# Shaping a minibinder against a clostridial UPF0122 protein

The binder covers a mostly helical surface of the UPF0122 protein GX028_00690 from Clostridia, where leucines and aromatic rings lie among polar and charged side chains. The starting design is an 89-residue minibinder that meets this surface with three helices and their connecting loops, one of them rich in aspartate.

Target sequence: MQKPDIKPEHTEVCLWLDFYGQLLTDRTREVLELYYQEDMTLSEIAEELGISRQGVHDRIKQGTNNLGSYESKLKLVQRFIAQKELASGALKLLDENDIDSAREIISKLTDML

Starting binder: SSSAYERFFSGSSDRQLASYALIILLGDVSFDELIELLRENLAQLDDADDDDDDDDDDAEQVEGIIDFIEAAKNPEFRAFLLRFLRRAA

In silico complex, binder last:
Amino acid sequence: MQKPDIKPEHTEVCLWLDFYGQLLTDRTREVLELYYQEDMTLSEIAEELGISRQGVHDRIKQGTNNLGSYESKLKLVQRFIAQKELASGALKLLDENDIDSAREIISKLTDML
Amino acid sequence: SSSAYERFFSGSSDRQLASYALIILLGDVSFDELIELLRENLAQLDDADDDDDDDDDDAEQVEGIIDFIEAAKNPEFRAFLLRFLRRAA
């Protein structure tokens, strides 16, 4: 595992949380949801959950690293993004009446499934 | 048989089951590698400062997830999971 301290983009962690959040403990998932999805501060989360600010910080750090490790091995988010980009590209080509190119992308998308 | 597997499903939300199914059916990693990763992440929690609640529930929760993944090694379990999720749709 290289570079466990890389700080991923907020949006990326939200996607990680959608795919892998159920592999986290309830407390860690709850903290990450409040932090990344509700944009609460550490102090606000600590008050909401009745735990220390340091406990919130530790769970954010460890939970985010755990999510990153799951994506590094499973790559489900990366695959989802690639599929979404292909689908968007196919729709754009259909809007331009380039049916042959849209068919090729749709065929590629079905092969990925 | 539905009774052998029901303990994994009756205690889980539809969201949990859908997430597990996605990981199990679409993930391109062996179940043993996933279990190893879960155990490594649990060990990191044990090394963390426990300045909050003493919560052994963390270890119990991770062990429950590992048990689910162990059960998923059985193709009959995976087929049952798919049928269970289709009932919710």
């Amino acid at each position: 595992m290289q570079k466990p301290d890389i700080k991923p983009e907020h949006t990326e962690v939200c996607l990680w949380l959608d795919f892998y959040g159920q592999l986290l403990t309830d407390r860690t998932r709850e903290v990450l949801e409040l932090y990344y999805q509700e944009d609460m501060t550490l102090s606000e989360i600590a008050e909401e959950l009745g735990i220390s600010r340091q406990g919130v910080h530790d769970r954010i750090k460890q939970g985010t690293n755990n999510l990153g490790s799951y994506e590094s091995k499973l790559k489900l988010v990366q695959r989802f993004i690639a599929q979404k980009e292909l689908a968007s590209g196919a729709l754009k080509l259909l809007d331009e009446n380039d049916i042959d190119s849209a068919r090729e992308i749709i065929s590629k998308l079905t092969d990925m499934l | 048989s539905s009774s052998a597997y029901e303990r994994f499903f009756s205690g889980s939300s539809d969201r949990q089951l859908a997430s597990y199914a996605l990981i199990i059916l679409l993930g391109d990693v062996s179940f043993d590698e996933l279990i190893e990763l879960l155990r490594e992440n649990l060990a990191q929690l044990d090394d963390a400062d426990d300045d909050d609640d003493d919560d052994d529930d963390d270890a119990e929760q991770v062990e429950g997830i590992i048990d689910f993944i162990e059960a998923a090694k059985n193709p009959e379990f995976r087929a049952f999971l798919l049928r269970f999720l289709r009932r919710a749709a």

All structures here are computed, and each effect comes from comparing predicted interfaces rather than from measurement. Every variant is made from the best design so far, called the incumbent, and judged against it. Edits always refer to the binder.

## 1. L34K and D49A

What happens when Leu34 in helix 3 becomes lysine and Asp49 in the acidic loop becomes alanine? The pair is expected to reduce affinity greatly, and the starting design remains the incumbent.

Leu34 originally grazes the target's Leu23 and Leu74, and Asp49 just reaches the target's Asp58. The variant cannot be placed reliably, so its contacts are unknown. A charge beside two leucines is a plausible problem, although neither edit is tested alone.

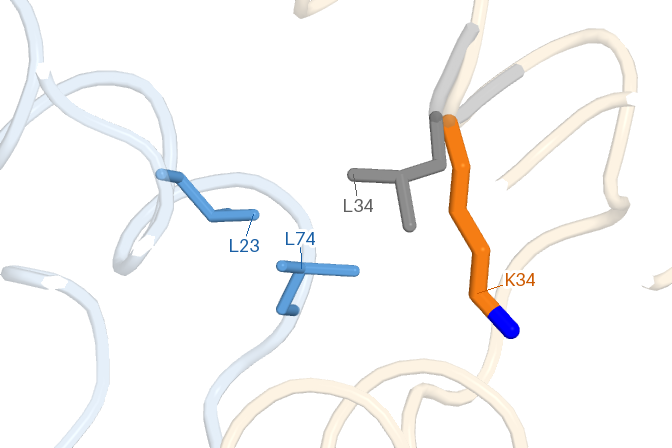
L34K near the target's Leu23 and Leu74, with the old side chain gray, the new one orange and target residues blue. Only one of the repeated predictions is pictured each time, with dashes for its possible hydrogen bonds; some don't hold up in repeat predictions, and the text doesn't count them.

## 2. L38I and D49K

How does the binder respond to isoleucine at position 38 in helix 3, together with lysine at loop position 49? Affinity is expected to stay about the same, so the incumbent stands.

Isoleucine rests against the target's Tyr70 as leucine does, while Lys49 brings a positive charge near the target's Arg59. Binder Asp53 gains a salt bridge to that arginine and binder Gln44 a hydrogen bond to the target's Gln62, but hydrophobic contacts with the target's Phe19 and Leu74 disappear. These shifts may cancel.

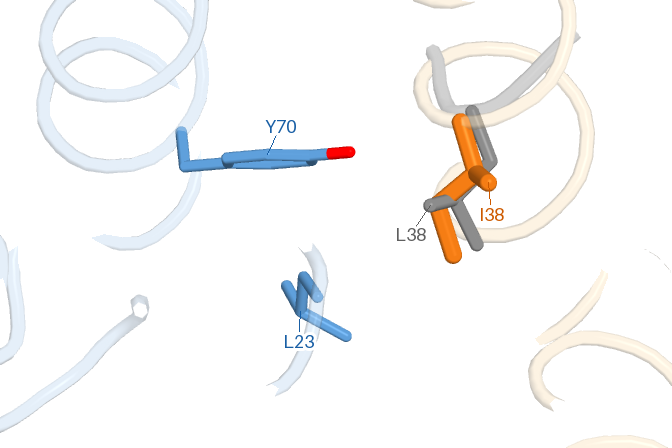
L38I with the target's Leu23 and Tyr70.

## 3. Q16K, N41Q and A48L

What comes of combining lysine in helix 2, glutamine in helix 3 and leucine in the acidic loop? Together they are expected to enhance affinity, and this variant becomes the incumbent.

Lys16 keeps glutamine's contact with the target's Gln22 and adds a salt bridge to its Asp26, though near its like-charged Arg29. Gln41, longer than asparagine, trades a hydrogen bond to the target's Ser69 for one to the backbone of its Leu23. It also touches the target's Leu24, while still contacting Asn66 and bonding to Tyr70.

Where Ala48 makes no lasting contact, leucine lies along the target's Asp58, Arg59 and Gln62, whose side chains offer nonpolar stems beneath their polar tips. Binder Gln44 also gains a hydrogen bond to the target's Asn66. Greater reach may explain the gain, but the edits share the credit.

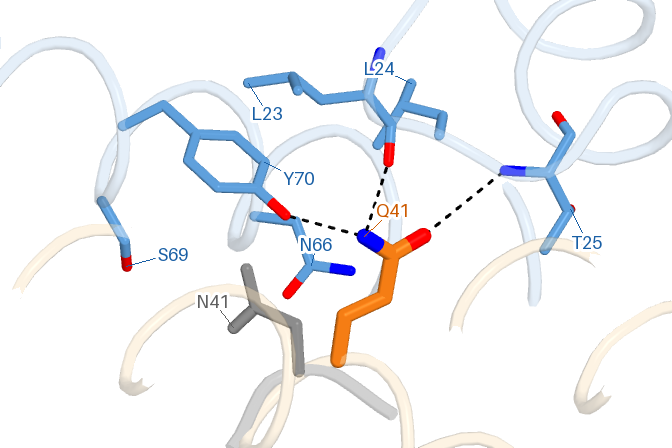
N41Q among the target's Leu23, Leu24, Thr25, Asn66, Ser69 and Tyr70.

## 4. E63N

Does it matter if Glu63 in helix 4 becomes a neutral asparagine? No appreciable change in affinity is expected, and the incumbent is kept. Neither side chain has a persistent contact with the target, which probably explains the indifference.

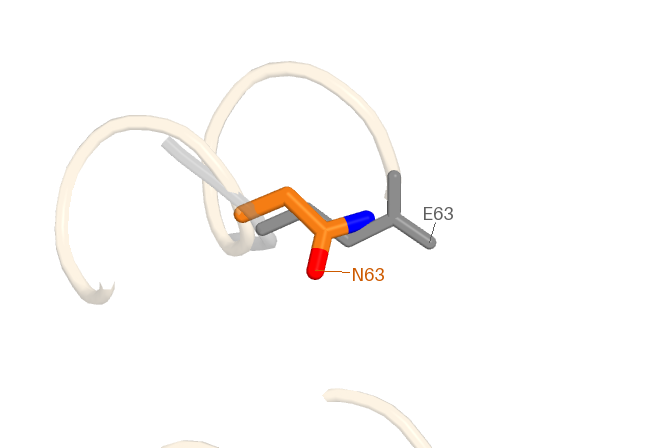
E63N, with no target residue close enough to be drawn.

## 5. L34Y, L37A and I65V

What if helix 3 takes a larger residue at 34 and a smaller one at 37, while Ile65 in helix 4 shortens to valine? This variant is expected to reduce affinity sharply and is discarded.

In the incumbent, Leu34 touches the target's Tyr70, Leu37 spans its Ser69, Tyr70 and Lys73, and Ile65 meets its Leu23. No dependable arrangement emerges after the edits. Crowding at one position and gaps at the others could be responsible, but their effects cannot be separated.

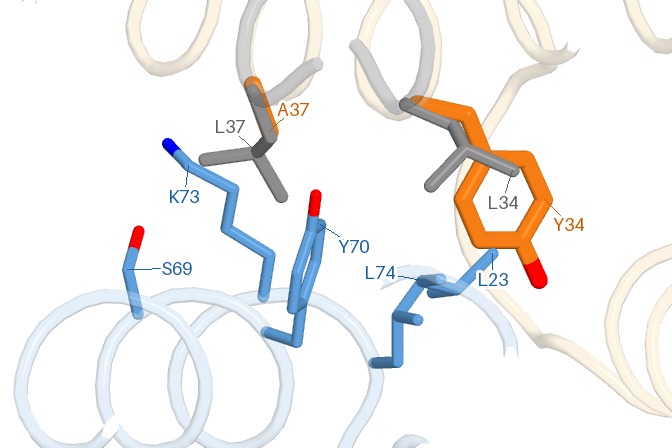
L37A and L34Y with the target's Leu23, Ser69, Tyr70, Lys73 and Leu74.

## 6. Q61Y

How does tyrosine fare in place of Gln61 in helix 4? A large reduction in affinity is expected, so the glutamine stays.

Gln61 lies against the target's Thr25 and Asp26 and hydrogen-bonds to the Asp26 backbone. Tyrosine instead bonds to the backbone of the target's Gln22 and leans on its Leu24 and Thr25. Binder Gln44 also loses a backbone hydrogen bond to the target's Gln62. The new contacts apparently cannot replace the flexible amide's fit at Asp26.

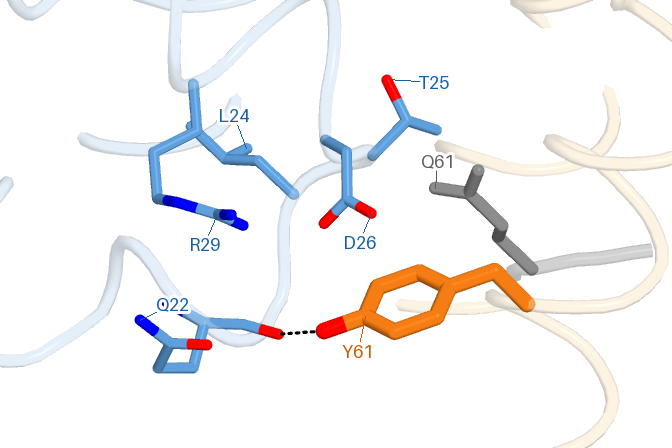
Q61Y beside the target's Gln22, Leu24, Thr25, Asp26 and Arg29.

## 7. L45Q

What does a polar glutamine do at Leu45 in helix 3? The edit is expected to reduce affinity and is not carried forward.

Leucine sits against the target's Thr25, whereas glutamine finds no stable partner. Binder Leu34 also loses touch with the target's Tyr70. Threonine has a methyl group to cover, and a nonpolar side chain seems better suited to that job.

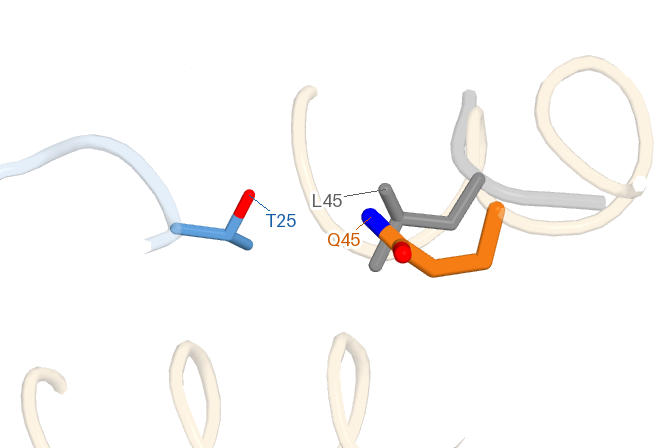
L45Q next to the target's Thr25.

## 8. Q61L

What about leucine, close to glutamine in size, at position 61 in helix 4? Affinity is expected to fall steeply, leaving the incumbent in place.

The prediction does not settle on a trustworthy complex. Leucine has no side-chain group that can reproduce Gln61's hydrogen bond to the backbone of the target's Asp26. Read alongside the tyrosine variant, this suggests that the particular polar contact matters, and that bulk is not the whole explanation.

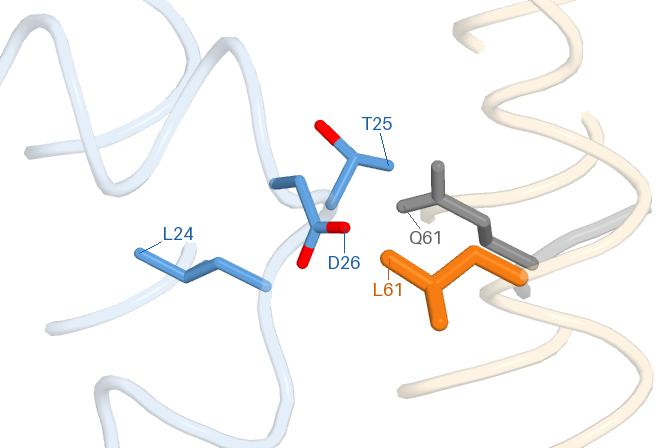
Q61L with the target's Leu24, Thr25 and Asp26.

## 9. K16R, I23L and Q61F

How do two conservative swaps in helix 2 combine with phenylalanine at 61 in helix 4? The combination is expected to reduce affinity substantially, and none of it is kept.

Arg16 preserves the salt bridge to the target's Asp26 but leaves its Gln22. Leucine at binder position 23 still meets the target's Tyr20 and Leu23, but misses Leu74. Phe61 rests on the target's Leu24 and Thr25 without bonding to Asp26, and binder Leu38 and Gln44 lose contacts too. Given the earlier single edits, removing Gln61 may be enough to explain the result.

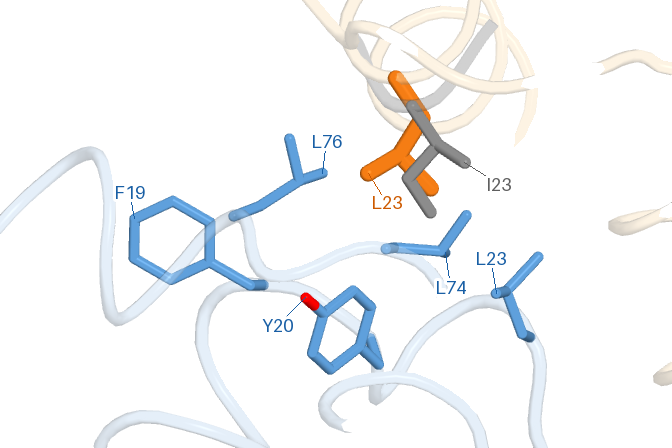
I23L among the target's Phe19, Tyr20, Leu23, Leu74 and Leu76.

## 10. V29A and D50A

What follows from placing alanine in two loops, at Val29 and Asp50? These edits are expected to enhance affinity, making this variant the new incumbent.

Val29 touches the target's Leu74. Ala29 keeps that contact, adds the target's Lys73 and forms a backbone-to-backbone hydrogen bond with it, while neighboring binder Asp28 gains a salt bridge to the target's Arg79. The smaller side chain may let this loop settle closer.

Ala50 gives up aspartate's contact with the target's Gly55 and its salt bridge to Arg59. Binder Lys16 moves away from the target's Asp26 and Arg29, and binder Asp54 loses its salt bridge to the target's Arg27. Those pairings seem dispensable here, though neither edit is isolated.

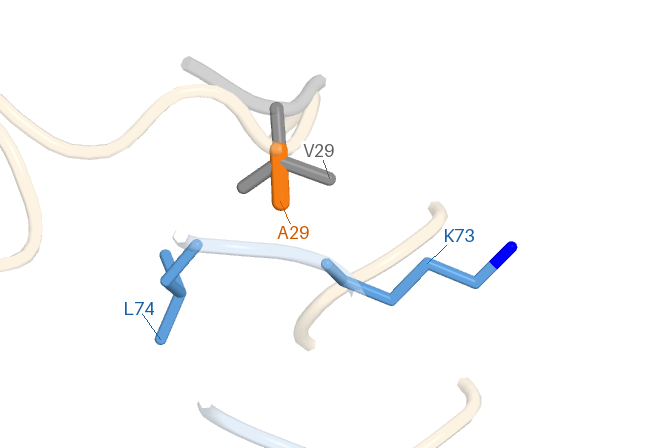
V29A against the target's Lys73 and Leu74.

## 11. Q44A

What is the effect of trimming Gln44 in helix 3 to alanine? Affinity is expected to be essentially unchanged, and the incumbent holds.

The side-chain hydrogen bond to the target's Asn66 disappears, while the binder's backbone still bonds to the target's Gln62. The lost bond may contribute little because water can satisfy the same polar groups.

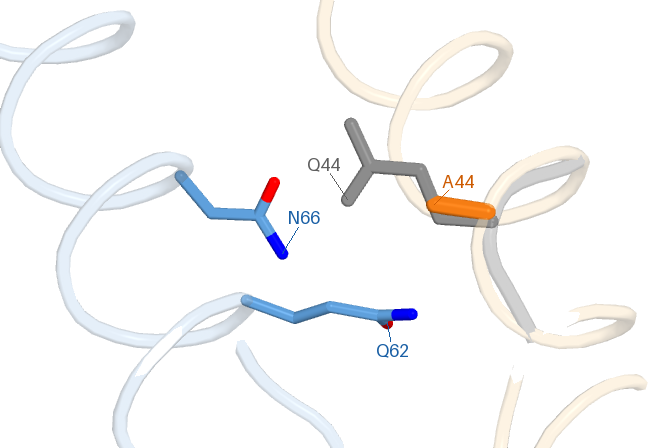
Q44A with the target's Gln62 and Asn66.

## 12. D58W

How does tryptophan do in place of the binder's Asp58 in helix 4? It is expected to reduce affinity severely and is set aside.

Aspartate nestles against the target's Thr25 and forms a salt bridge with its Arg59. Tryptophan only brushes Thr25. Binder Asp54 and Asp55 pick up salt bridges to the target's Arg27 and Arg59, respectively, but binder Leu38 and Gln44 lose contacts. A small acid seems to suit this spot, although the edit changes size and charge at once.

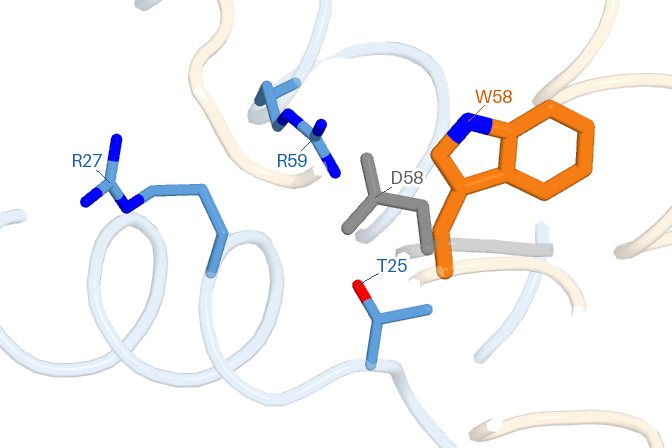
D58W near the target's Thr25, Arg27 and Arg59.

## 13. D28M, D47T and L48Y

What results from replacing aspartates in the loop after helix 2 and at the end of helix 3, along with loop residue Leu48? A major loss of affinity is expected, so the incumbent is retained.

Asp28 touches the target's Leu74, bonds to it backbone to backbone and pairs with its Arg79. Methionine keeps none of this, and binder Ala29 and Ile23 let go of the target's Lys73 and Leu74, respectively. Thr47 loses only a faint contact with the target's Gln62, and Tyr48 covers the same residues as leucine. Release of the loop around position 28 is the likeliest cause, though that remains an inference.

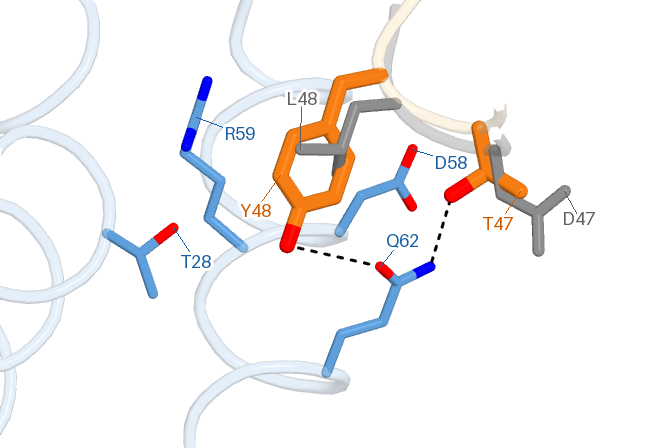
L48Y and D47T with the target's Thr28, Asp58, Arg59 and Gln62.

## 14. S19L, I23T and I65L

What happens when helix 2 gains a leucine at 19 and a threonine at 23, with leucine at 65 in helix 4? The variant is expected to reduce affinity and does not displace the incumbent.

Leu19 still meets the target's Gln22, and Leu65 its Leu23. Threonine, smaller and more polar than isoleucine, loses the hydrophobic cluster of the target's Tyr20, Leu23 and Leu74. The binder shifts, so that its Arg15 and Ala18 take over from its Lys16 and Tyr20 at the target's Gln22, with Arg15 also pairing with the target's Asp26. Vacating the cluster could drive this movement, but the other edits may contribute.

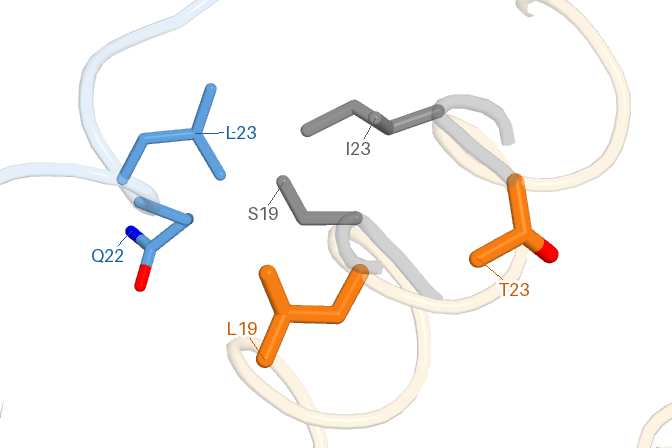
I23T and S19L with the target's Gln22 and Leu23, the old binder overlaid on the new pose.

## 15. Y20N

How does asparagine compare with the binder's Tyr20 in helix 2? Affinity is expected to drop, and tyrosine is kept.

The ring lies over the target's Gln22 and Leu23, and the residue hydrogen-bonds to the Gln22 backbone. Asparagine hardly reaches either. Binder Ala29 also loses its backbone bond to the target's Lys73, and binder Leu38 its contact with the target's Leu23. Polarity without tyrosine's length and broad face appears insufficient.

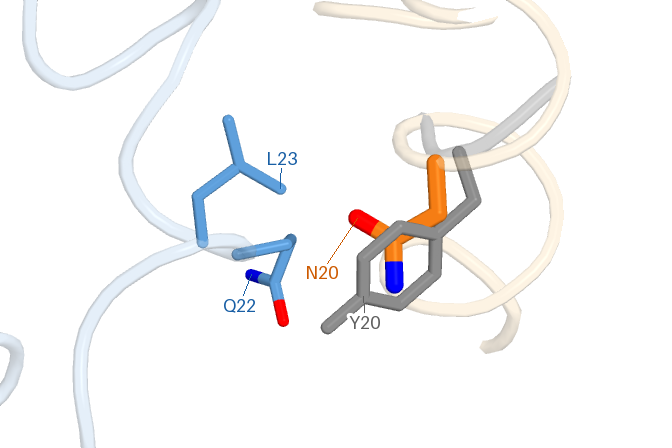
Y20N beside the target's Gln22 and Leu23.

## 16. L26Y

What does tyrosine do in place of Leu26 at the end of helix 2? This edit is expected to enhance affinity, and the variant takes over as incumbent.

Both residues hydrogen-bond through their backbone to the target's Arg79. The only added contact is between binder Asp28 and the target's Lys75. The ring may subtly reposition the adjoining loop, but the contacts do not clearly explain the gain.

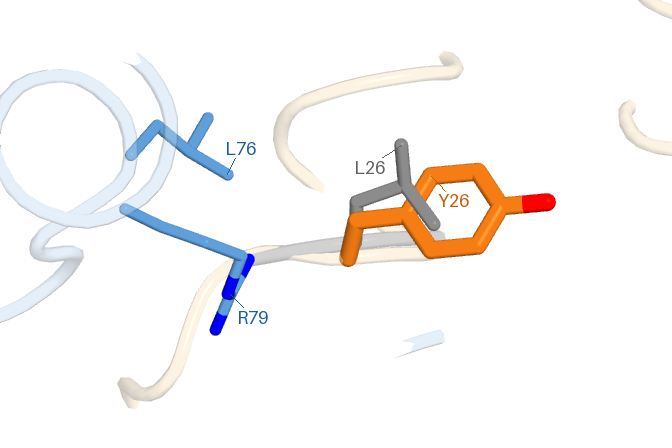
L26Y with the target's Leu76 and Arg79.

## 17. Q44A

With Tyr26 present, what does alanine at position 44 in helix 3 do? Once again, little difference in affinity is expected, and the incumbent stays. The bond to the target's Asn66 goes and the backbone bond to its Gln62 survives, supporting the idea that this side chain is optional.

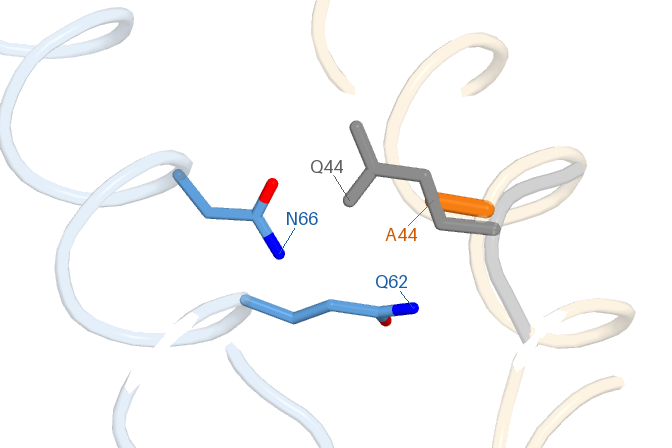
Q44A beside the target's Gln62 and Asn66.

## 18. Q44A, N74D and L82A

What if the same helix 3 edit is joined by aspartate at loop position 74 and alanine at 82 in helix 5? The trio is expected to leave affinity roughly level and is not adopted.

Ala44 again keeps only the backbone bond to the target's Gln62. Binder positions 74 and 82 have no sustained target contact before or after, which fits the lack of effect.

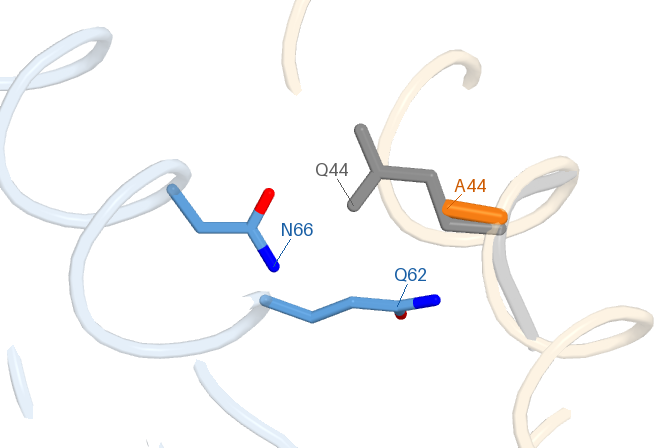
Q44A near the target's Gln62 and Asn66.

## The resulting design

The best design is variant 16, which carries Q16K, L26Y, V29A, N41Q, A48L and D50A. Its interface is predicted with confidence, and its expected affinity is far higher than that of the starting design.

Final binder: SSSAYERFFSGSSDRKLASYALIILYGDASFDELIELLREQLAQLDDLDADDDDDDDDAEQVEGIIDFIEAAKNPEFRAFLLRFLRRAA

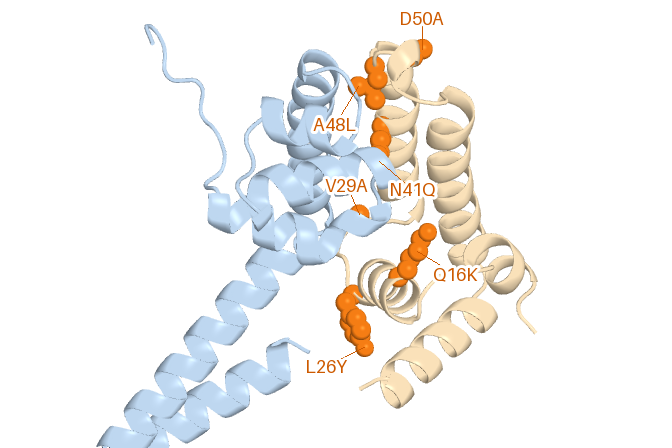
The whole final complex, with the target pale blue, the binder pale orange and side chains that differ from the start shown as orange spheres.

## What this target wants

The predictions favor hydrophobic cover over the target's Tyr20, Leu23, Tyr70 and Leu74, supplied by binder Tyr20, Ile23, Leu34, Leu37, Leu38 and Ile65. Single edits support a large ring at binder position 20 and a nonpolar side chain at 45, against the target's Thr25. Evidence for the other hydrophobic positions comes from combined edits.

Around this core, they favor well-placed polar groups: binder Gln61 at the backbone of the target's Asp26, binder Asp58 near the target's Arg59, and probably binder Asp28 near its Arg79. Tyrosine is preferred to leucine at binder position 26. A small residue at 29, glutamine at 41 and leucine at 48 belong to favorable combinations, while the side chains at 44, 63, 74 and 82 tolerate the changes tried.

The modelled results argue against aromatic or aliphatic replacements for binder Gln61, tryptophan at 58, and polar substitutions such as Y20N and L45Q. More tentatively, they discourage a charge at 34, threonine at 23 and anything that loosens the loop at 28 and 29.